Client: My target is the Fe-S cluster assembly protein IscX from Anaerolineae, with this sequence: MSHQPDCEPLTWEGTHALALALHEAHPQVNLDEVSLEQLRQWVLALPCFVDDPALAHEGLLMAVLREWLEIVLEEAVSR

The starting antibody Fv is: VH: QVQLLESGAELARPGASVKLSCKASGYTFTSYSMQWVRQRPGQGLEWIGAINPKSGNTRYSQKFKGKATLTADTSSSTASMQLSSLASEDSAVYYCARSQILIFYWGQGTSVTVSS VL: DIQMTQSPSSLSASLGGKVTITCKANQDLYGFVAWYQHKPGKGPRLLIYYASRLQSGISSRFSGSGSGRDYSFSISNLEPEDAATYYCLQSSNRIRTFGGGTKLEIK

Co-folded model of the target and the binder:
Amino acid sequence: MSHQPDCEPLTWEGTHALALALHEAHPQVNLDEVSLEQLRQWVLALPCFVDDPALAHEGLLMAVLREWLEIVLEEAVSR
Amino acid sequence: QVQLLESGAELARPGASVKLSCKASGYTFTSYSMQWVRQRPGQGLEWIGAINPKSGNTRYSQKFKGKATLTADTSSSTASMQLSSLASEDSAVYYCARSQILIFYWGQGTSVTVSS
Amino acid sequence: DIQMTQSPSSLSASLGGKVTITCKANQDLYGFVAWYQHKPGKGPRLLIYYASRLQSGISSRFSGSGSGRDYSFSISNLEPEDAATYYCLQSSNRIRTFGGGTKLEIK
């Protein structure tokens, strides 16, 4: 168990929470340029991520990408 | 306002090359990919390829590899597509479009006519 | 490249009616399908993204559904301005593919 900062645990099942954390870490992302392997690496690097790296499969990563796209789209509308 | 202004109509002979341009304004050019799409008369939309203006990396549909070459000039916020070895089937309207996975903003289209 | 088969290629329908258009892919798209309206002399217009999400400013008469390889798009309560050609577009793998298009005529 790694040292936990004061933050909520992130897991693969929490795809929206993962997307929010990813956007906070990479606010200027161009999603056209993010490979699934890069996405996986970025999730595993999140400080509050506590799930099993081996559980990351293509469908799960695509779901995270979808949630991230929704955040990017909502941000563009409000600007 | 996001705007994509494409270059003017082209008339070319078979075997020639043309270079189409797409000047972007109203957004940070290097933060979005630029897509290219064509429509031949009476036909559907065909995706040609995309370029990341920041890195210069490109992707092409298999059909357009060797036909289209995409470039971007960040100093002028202009994406370009060169079409080589033109044939009559390359007569079409060509669109540029900006994307973050989704494509919302389209240029007005550039007509290319290849005539023998 | 992913192949997209769109059906039907054309159709004709009455005002106030409903039409449904389908796209089938040769692999899973994970919902990364968008639907566009295209009228002559204009650039394509995004209607539906991520299979089922209605784009801002687009009438709720347009809808989409589907998952995996099979996606559908519907227009209800048809109006004269709905006469256009409609396309699905997959964006699941950085290589985009349009469906062949469906020309809709309103009679």

How does it sit?

Consultant: The structures and binding effects here are all computed, and none is measured. Numbering is sequential along each chain; H: and L: mark the binder's heavy and light chains, and unprefixed residues are the target's.

The heavy chain meets a polar patch: H:S33 hydrogen-bonds to N30 and E33, H:S99 bonds to D32, and H:R59 forms a salt bridge with E33. L:R96 adds a bridge to D32. Nearby, H:I101 rests against L31, L65 and L69, while L:Y30, L:F32, L:Y49 and L:Y50 cover a helical face running from E58 to L73.

Client: What happens in the first trial, H:R59→H + L:R96→N, in CDR-H2 and CDR-L3?

Consultant: Predicted affinity falls. The histidine only grazes E33, and the asparagine has no steady contact. Losing the salt bridges to this acidic patch is the likely cost, though the trial cannot apportion it.

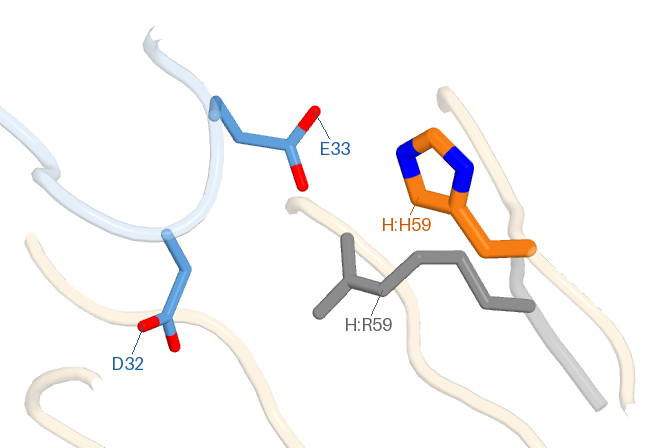
H:R59→H beside D32 and E33, with the old side chain gray, the new one orange and target residues blue. Only one of the repeated predictions is pictured each time, with dashes for its possible hydrogen bonds; the text follows the consensus of the predictions, so the two can differ.

Client: And H:R59→P + H:I101→L, the latter in CDR-H3?

Consultant: It ranks better and becomes the parent sequence, the best so far, on which further substitutions are made. Proline gives up the bridge to E33, which gains a hydrogen bond from H:N57 and loses one from H:S33. Leucine keeps isoleucine's nonpolar partners and its backbone bond to D32, and H:I103 now reaches L69. Leucine's shape may fit better, but neither substitution is isolated.

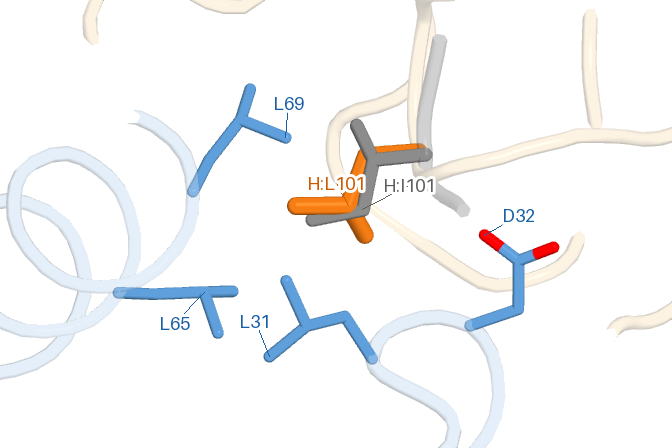
H:I101→L among L31, D32, L65 and L69.

Client: What about H:Q100→V + L:S92→A, in CDR-H3 and CDR-L3?

Consultant: Predicted binding is improved, so both carry forward. The glutamine had only brushed the target in the parent sequence, whereas valine sits against L31 and L69, although H:I103 leaves L69. L:92 skims M62 either way. A compact nonpolar group among leucines is a plausible explanation, but the gain belongs to the pair.

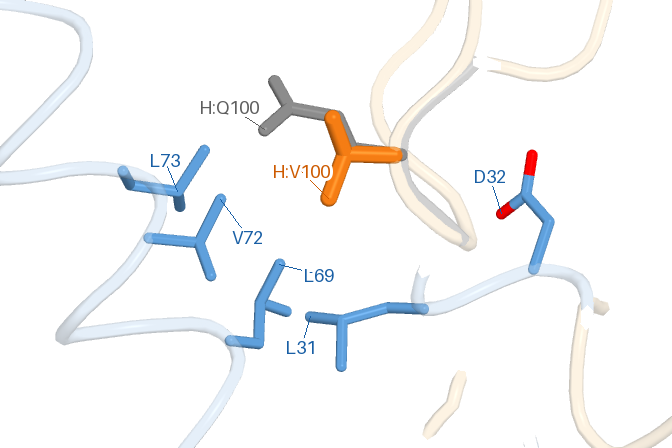
H:Q100→V near L31, D32, L69, V72 and L73.

Client: How does H:L101→F + L:Y50→R, the latter in CDR-L2, fare?

Consultant: It is far inferior by the score. Phenylalanine keeps leucine's contacts and adds D32, but H:V100 loses L31. The arginine, like tyrosine, lies against R66; it bonds to that residue's backbone and bridges to E70, yet puts positive charges side by side. Crowding or repulsion could outweigh the new bonds.

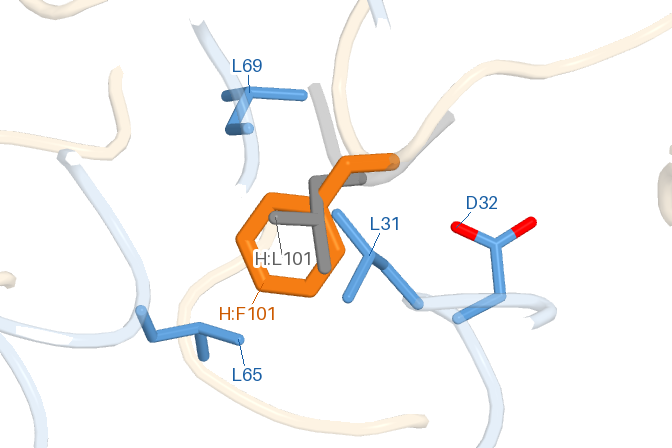
H:L101→F with L31, D32, L65 and L69.

Client: Next is H:V100→Y + L:R53→N, again in CDR-H3 and CDR-L2.

Consultant: Predicted affinity falls sharply. Tyrosine trades valine's L31 and L69 for L73 and A76, perhaps because the ring does not fit valine's place. Asparagine removes a like charge near R66 but hardly engages the target, and framework residue L:Y49 loses a hydrogen bond to E70. Either substitution could be responsible.

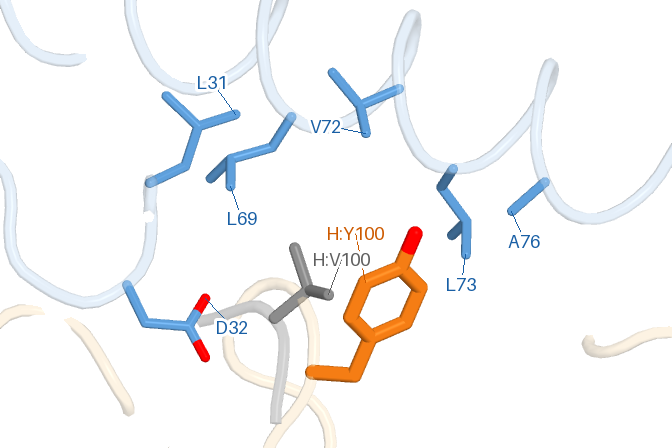
H:V100→Y with L31, D32, L69, V72, L73 and A76.

Client: What does H:L102→M do alone, in CDR-H3?

Consultant: The predicted effect is positive, and methionine joins the parent sequence. Leucine only grazed L69, while methionine settles against it. Its flexible, unbranched side chain probably reaches that nonpolar surface more easily.

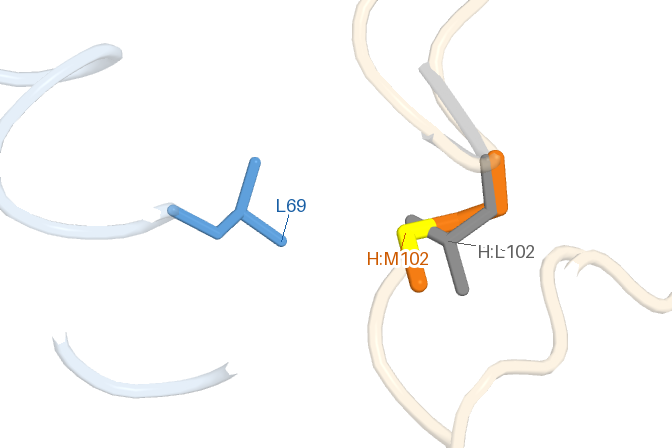
H:L102→M beside L69.

Client: And next door, H:L101→H?

Consultant: That ranks far worse. The backbone bond to D32 survives, but the packing against L31, L65 and L69 disappears, and H:M102 loses L69 too. H:V100 picks up L73. As this is a lone substitution, it strongly suggests that the leucine cluster favors an aliphatic partner over a polar ring.

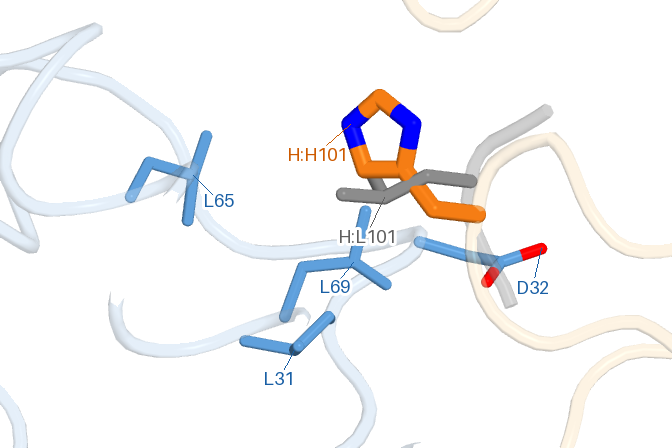
H:L101→H among L31, D32, L65 and L69.

Client: What about H:N52→K + L:Y50→V, in CDR-H2 and CDR-L2?

Consultant: Predicted binding is greatly reduced. Lysine swaps asparagine's hydrogen bond to E33 for one to the backbone of D32, without forming a salt bridge. The H:N57 bond to E33 also goes, as does one from H:Q35 to D32. Valine still touches R66, with less surface to offer than tyrosine. A disturbed polar network or the missing ring may be to blame.

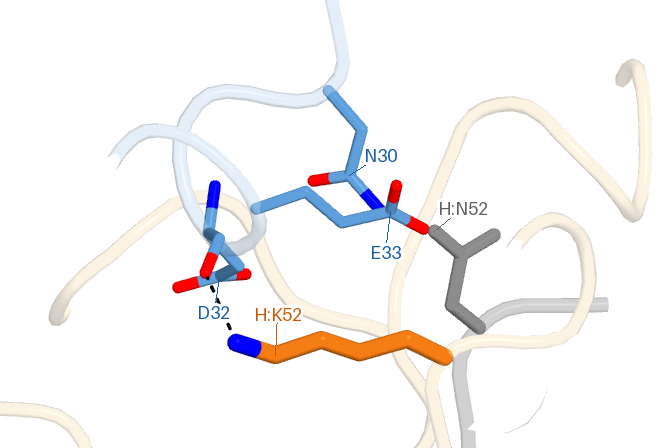
H:N52→K near N30, D32 and E33.

Client: How about H:S33→T, in CDR-H1?

Consultant: Predicted binding is essentially unchanged, so serine stays. Threonine's hydroxyl keeps the bond to N30, and the residue still rests on D32. The H:Q35 bond to D32 is lost, apparently at little cost.

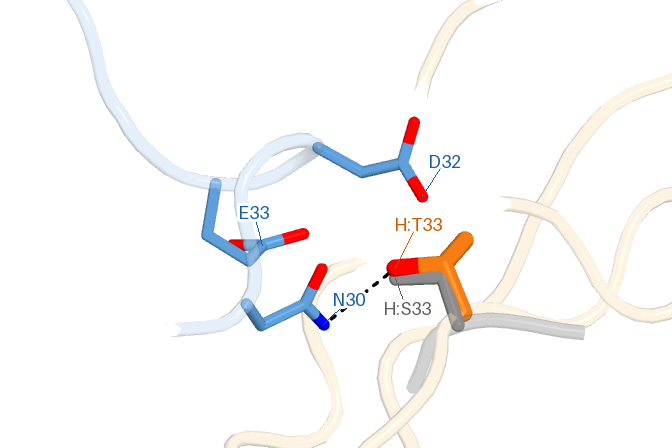
H:S33→T beside N30, D32 and E33.

Client: And L:S52→D + L:S91→A, in CDR-L2 and CDR-L3?

Consultant: The predicted effect is neutral, and neither is kept. These positions have no lasting target contact before or after, which probably explains why.

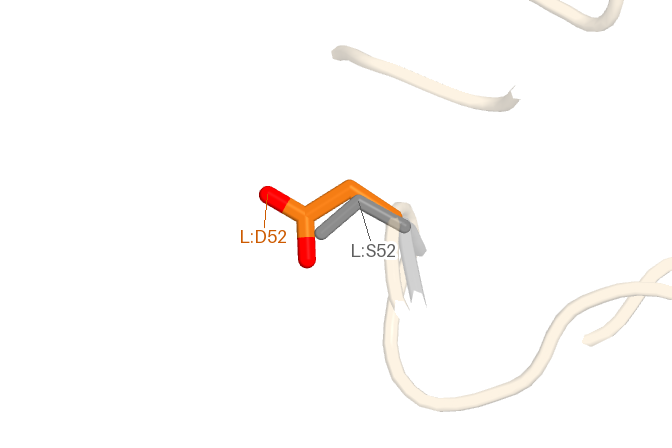
L:S52→D, with no target residue close enough to draw.

Client: What if the arginine returns, in H:P59→R + L:S91→A?

Consultant: It ranks about level, and the parent sequence stands. Arginine restores the bridge to E33 and H:S33 bonds to it again, but H:N57 lets go of E33 and L:Y30 loses its bond to E58. L:A91 still makes no steady contact. E33 seems similarly served by either arrangement, which indirectly points to H:I101→L for the second trial's gain.

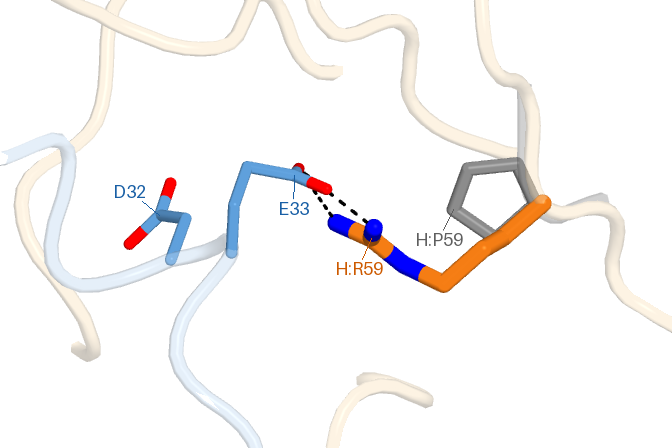
H:P59→R near D32 and E33.

Client: What comes of H:S33→R + H:S99→D, in CDR-H1 and CDR-H3?

Consultant: The predicted effect is strongly negative. The serines had bonded to N30 and D32, but this variant has no reliably modelled binding position, so its contacts are unknown. Arginine may be too bulky, and aspartate could repel D32.

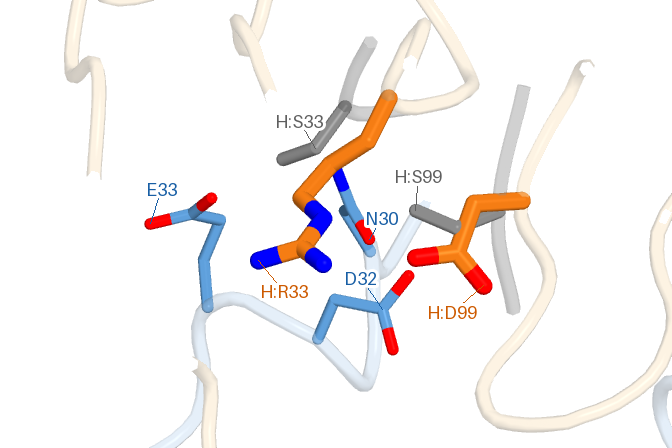
H:S33→R + H:S99→D with N30, D32 and E33.

Client: And H:S33→E + L:Y30→W, the latter in CDR-L1?

Consultant: Predicted affinity falls a long way. Glutamate loses serine's bond to N30 and brings negative charge close to D32 and E33. Tryptophan retains tyrosine's bond to E58 and its packing along E58, G59 and M62. Repulsion looks the likelier cause, despite new links to E33 from H:S55 and L:R94, but it is not isolated.

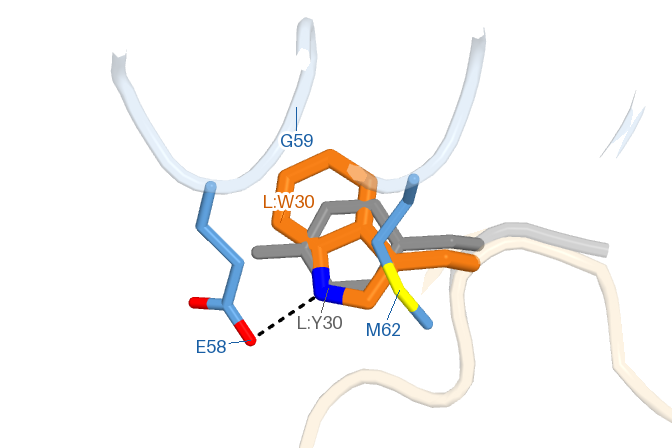
L:Y30→W against E58, G59 and M62.

Client: How does H:N52→V + L:Y30→W compare?

Consultant: It is inferior by the score. Valine touches E33 but cannot replace asparagine's hydrogen bond. Tryptophan covers the same surface as tyrosine, this time without bonding to E58. Those missing bonds may together account for the drop.

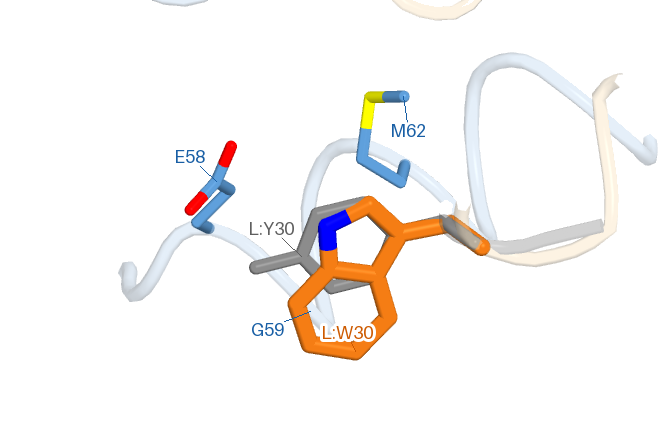
L:Y30→W beside E58, G59 and M62.

Client: What about H:S33→T + L:Y30→N?

Consultant: This ranks far worse. Threonine keeps serine's contacts and was neutral alone, which implicates L:Y30→N. Asparagine reaches only M62, giving up E58 and G59, so a long aromatic side chain seems valuable here.

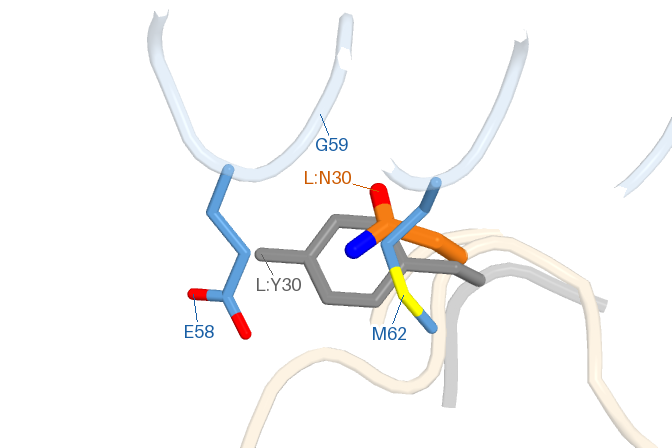
L:Y30→N near E58, G59 and M62.

Client: And H:V100→N + L:F32→L, in CDR-H3 and CDR-L1?

Consultant: Predicted binding is much reduced. Valine makes only glancing contacts in the current parent sequence, and asparagine brings a polar amide against L69. Leucine keeps M62 but loses phenylalanine's reach to L65 and R66. Both could weaken the nonpolar interface.

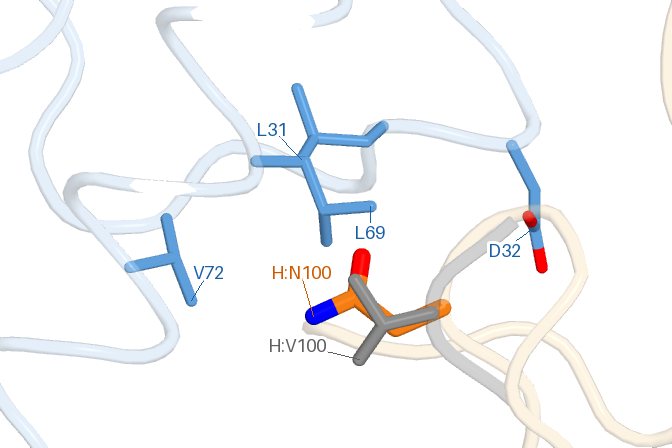
H:V100→N near L31, D32, L69 and V72.

Client: What does H:S33→P do?

Consultant: Predicted affinity falls steeply, and no dependable pose emerges. Proline lacks the hydroxyl that bonded to N30 and constrains the backbone; either might matter, but there are no trustworthy contacts to decide.

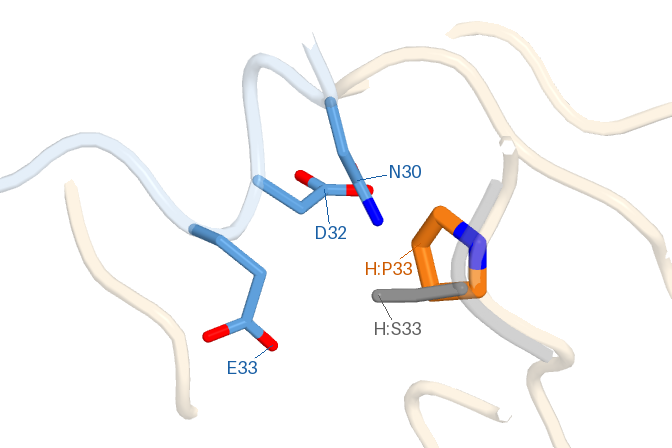
H:S33→P with N30, D32 and E33.

Client: Which design is best overall?

Consultant: The one carrying H:R59→P + H:Q100→V + H:I101→L + H:L102→M + L:S92→A. It ranks far better than the start and has a confidently predicted interface. Its sequence is: VH: QVQLLESGAELARPGASVKLSCKASGYTFTSYSMQWVRQRPGQGLEWIGAINPKSGNTPYSQKFKGKATLTADTSSSTASMQLSSLASEDSAVYYCARSVLMIFYWGQGTSVTVSS VL: DIQMTQSPSSLSASLGGKVTITCKANQDLYGFVAWYQHKPGKGPRLLIYYASRLQSGISSRFSGSGSGRDYSFSISNLEPEDAATYYCLQSANRIRTFGGGTKLEIK

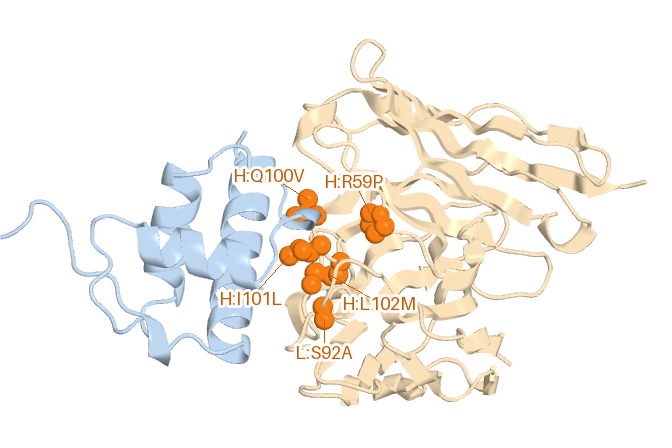
The final complex, with the target pale blue, the binder pale orange and side chains that differ from the start as orange spheres.

Client: So what does this target want from a binder?

Consultant: The predictions favor aliphatic side chains facing L31, L65 and L69: leucine at H:101, methionine at H:102 and, less certainly, valine at H:100. Along the helical face they favor aromatics, most clearly tyrosine at L:30, and probably phenylalanine at L:32 and tyrosine at L:50.

For N30, D32 and E33, they favor small hydrogen-bonding groups: serine or threonine at H:33, with asparagine at H:52 and serine at H:99 retained. The L:R96 bridge to D32 seems worth keeping, while the one from H:59 appears optional.

They argue against histidine at H:101, proline at H:33 and a short polar residue at L:30. Paired substitutions also suggest avoiding large rings at H:100 and H:101, charge at H:33, acids facing D32, and extra positive charge beside R66.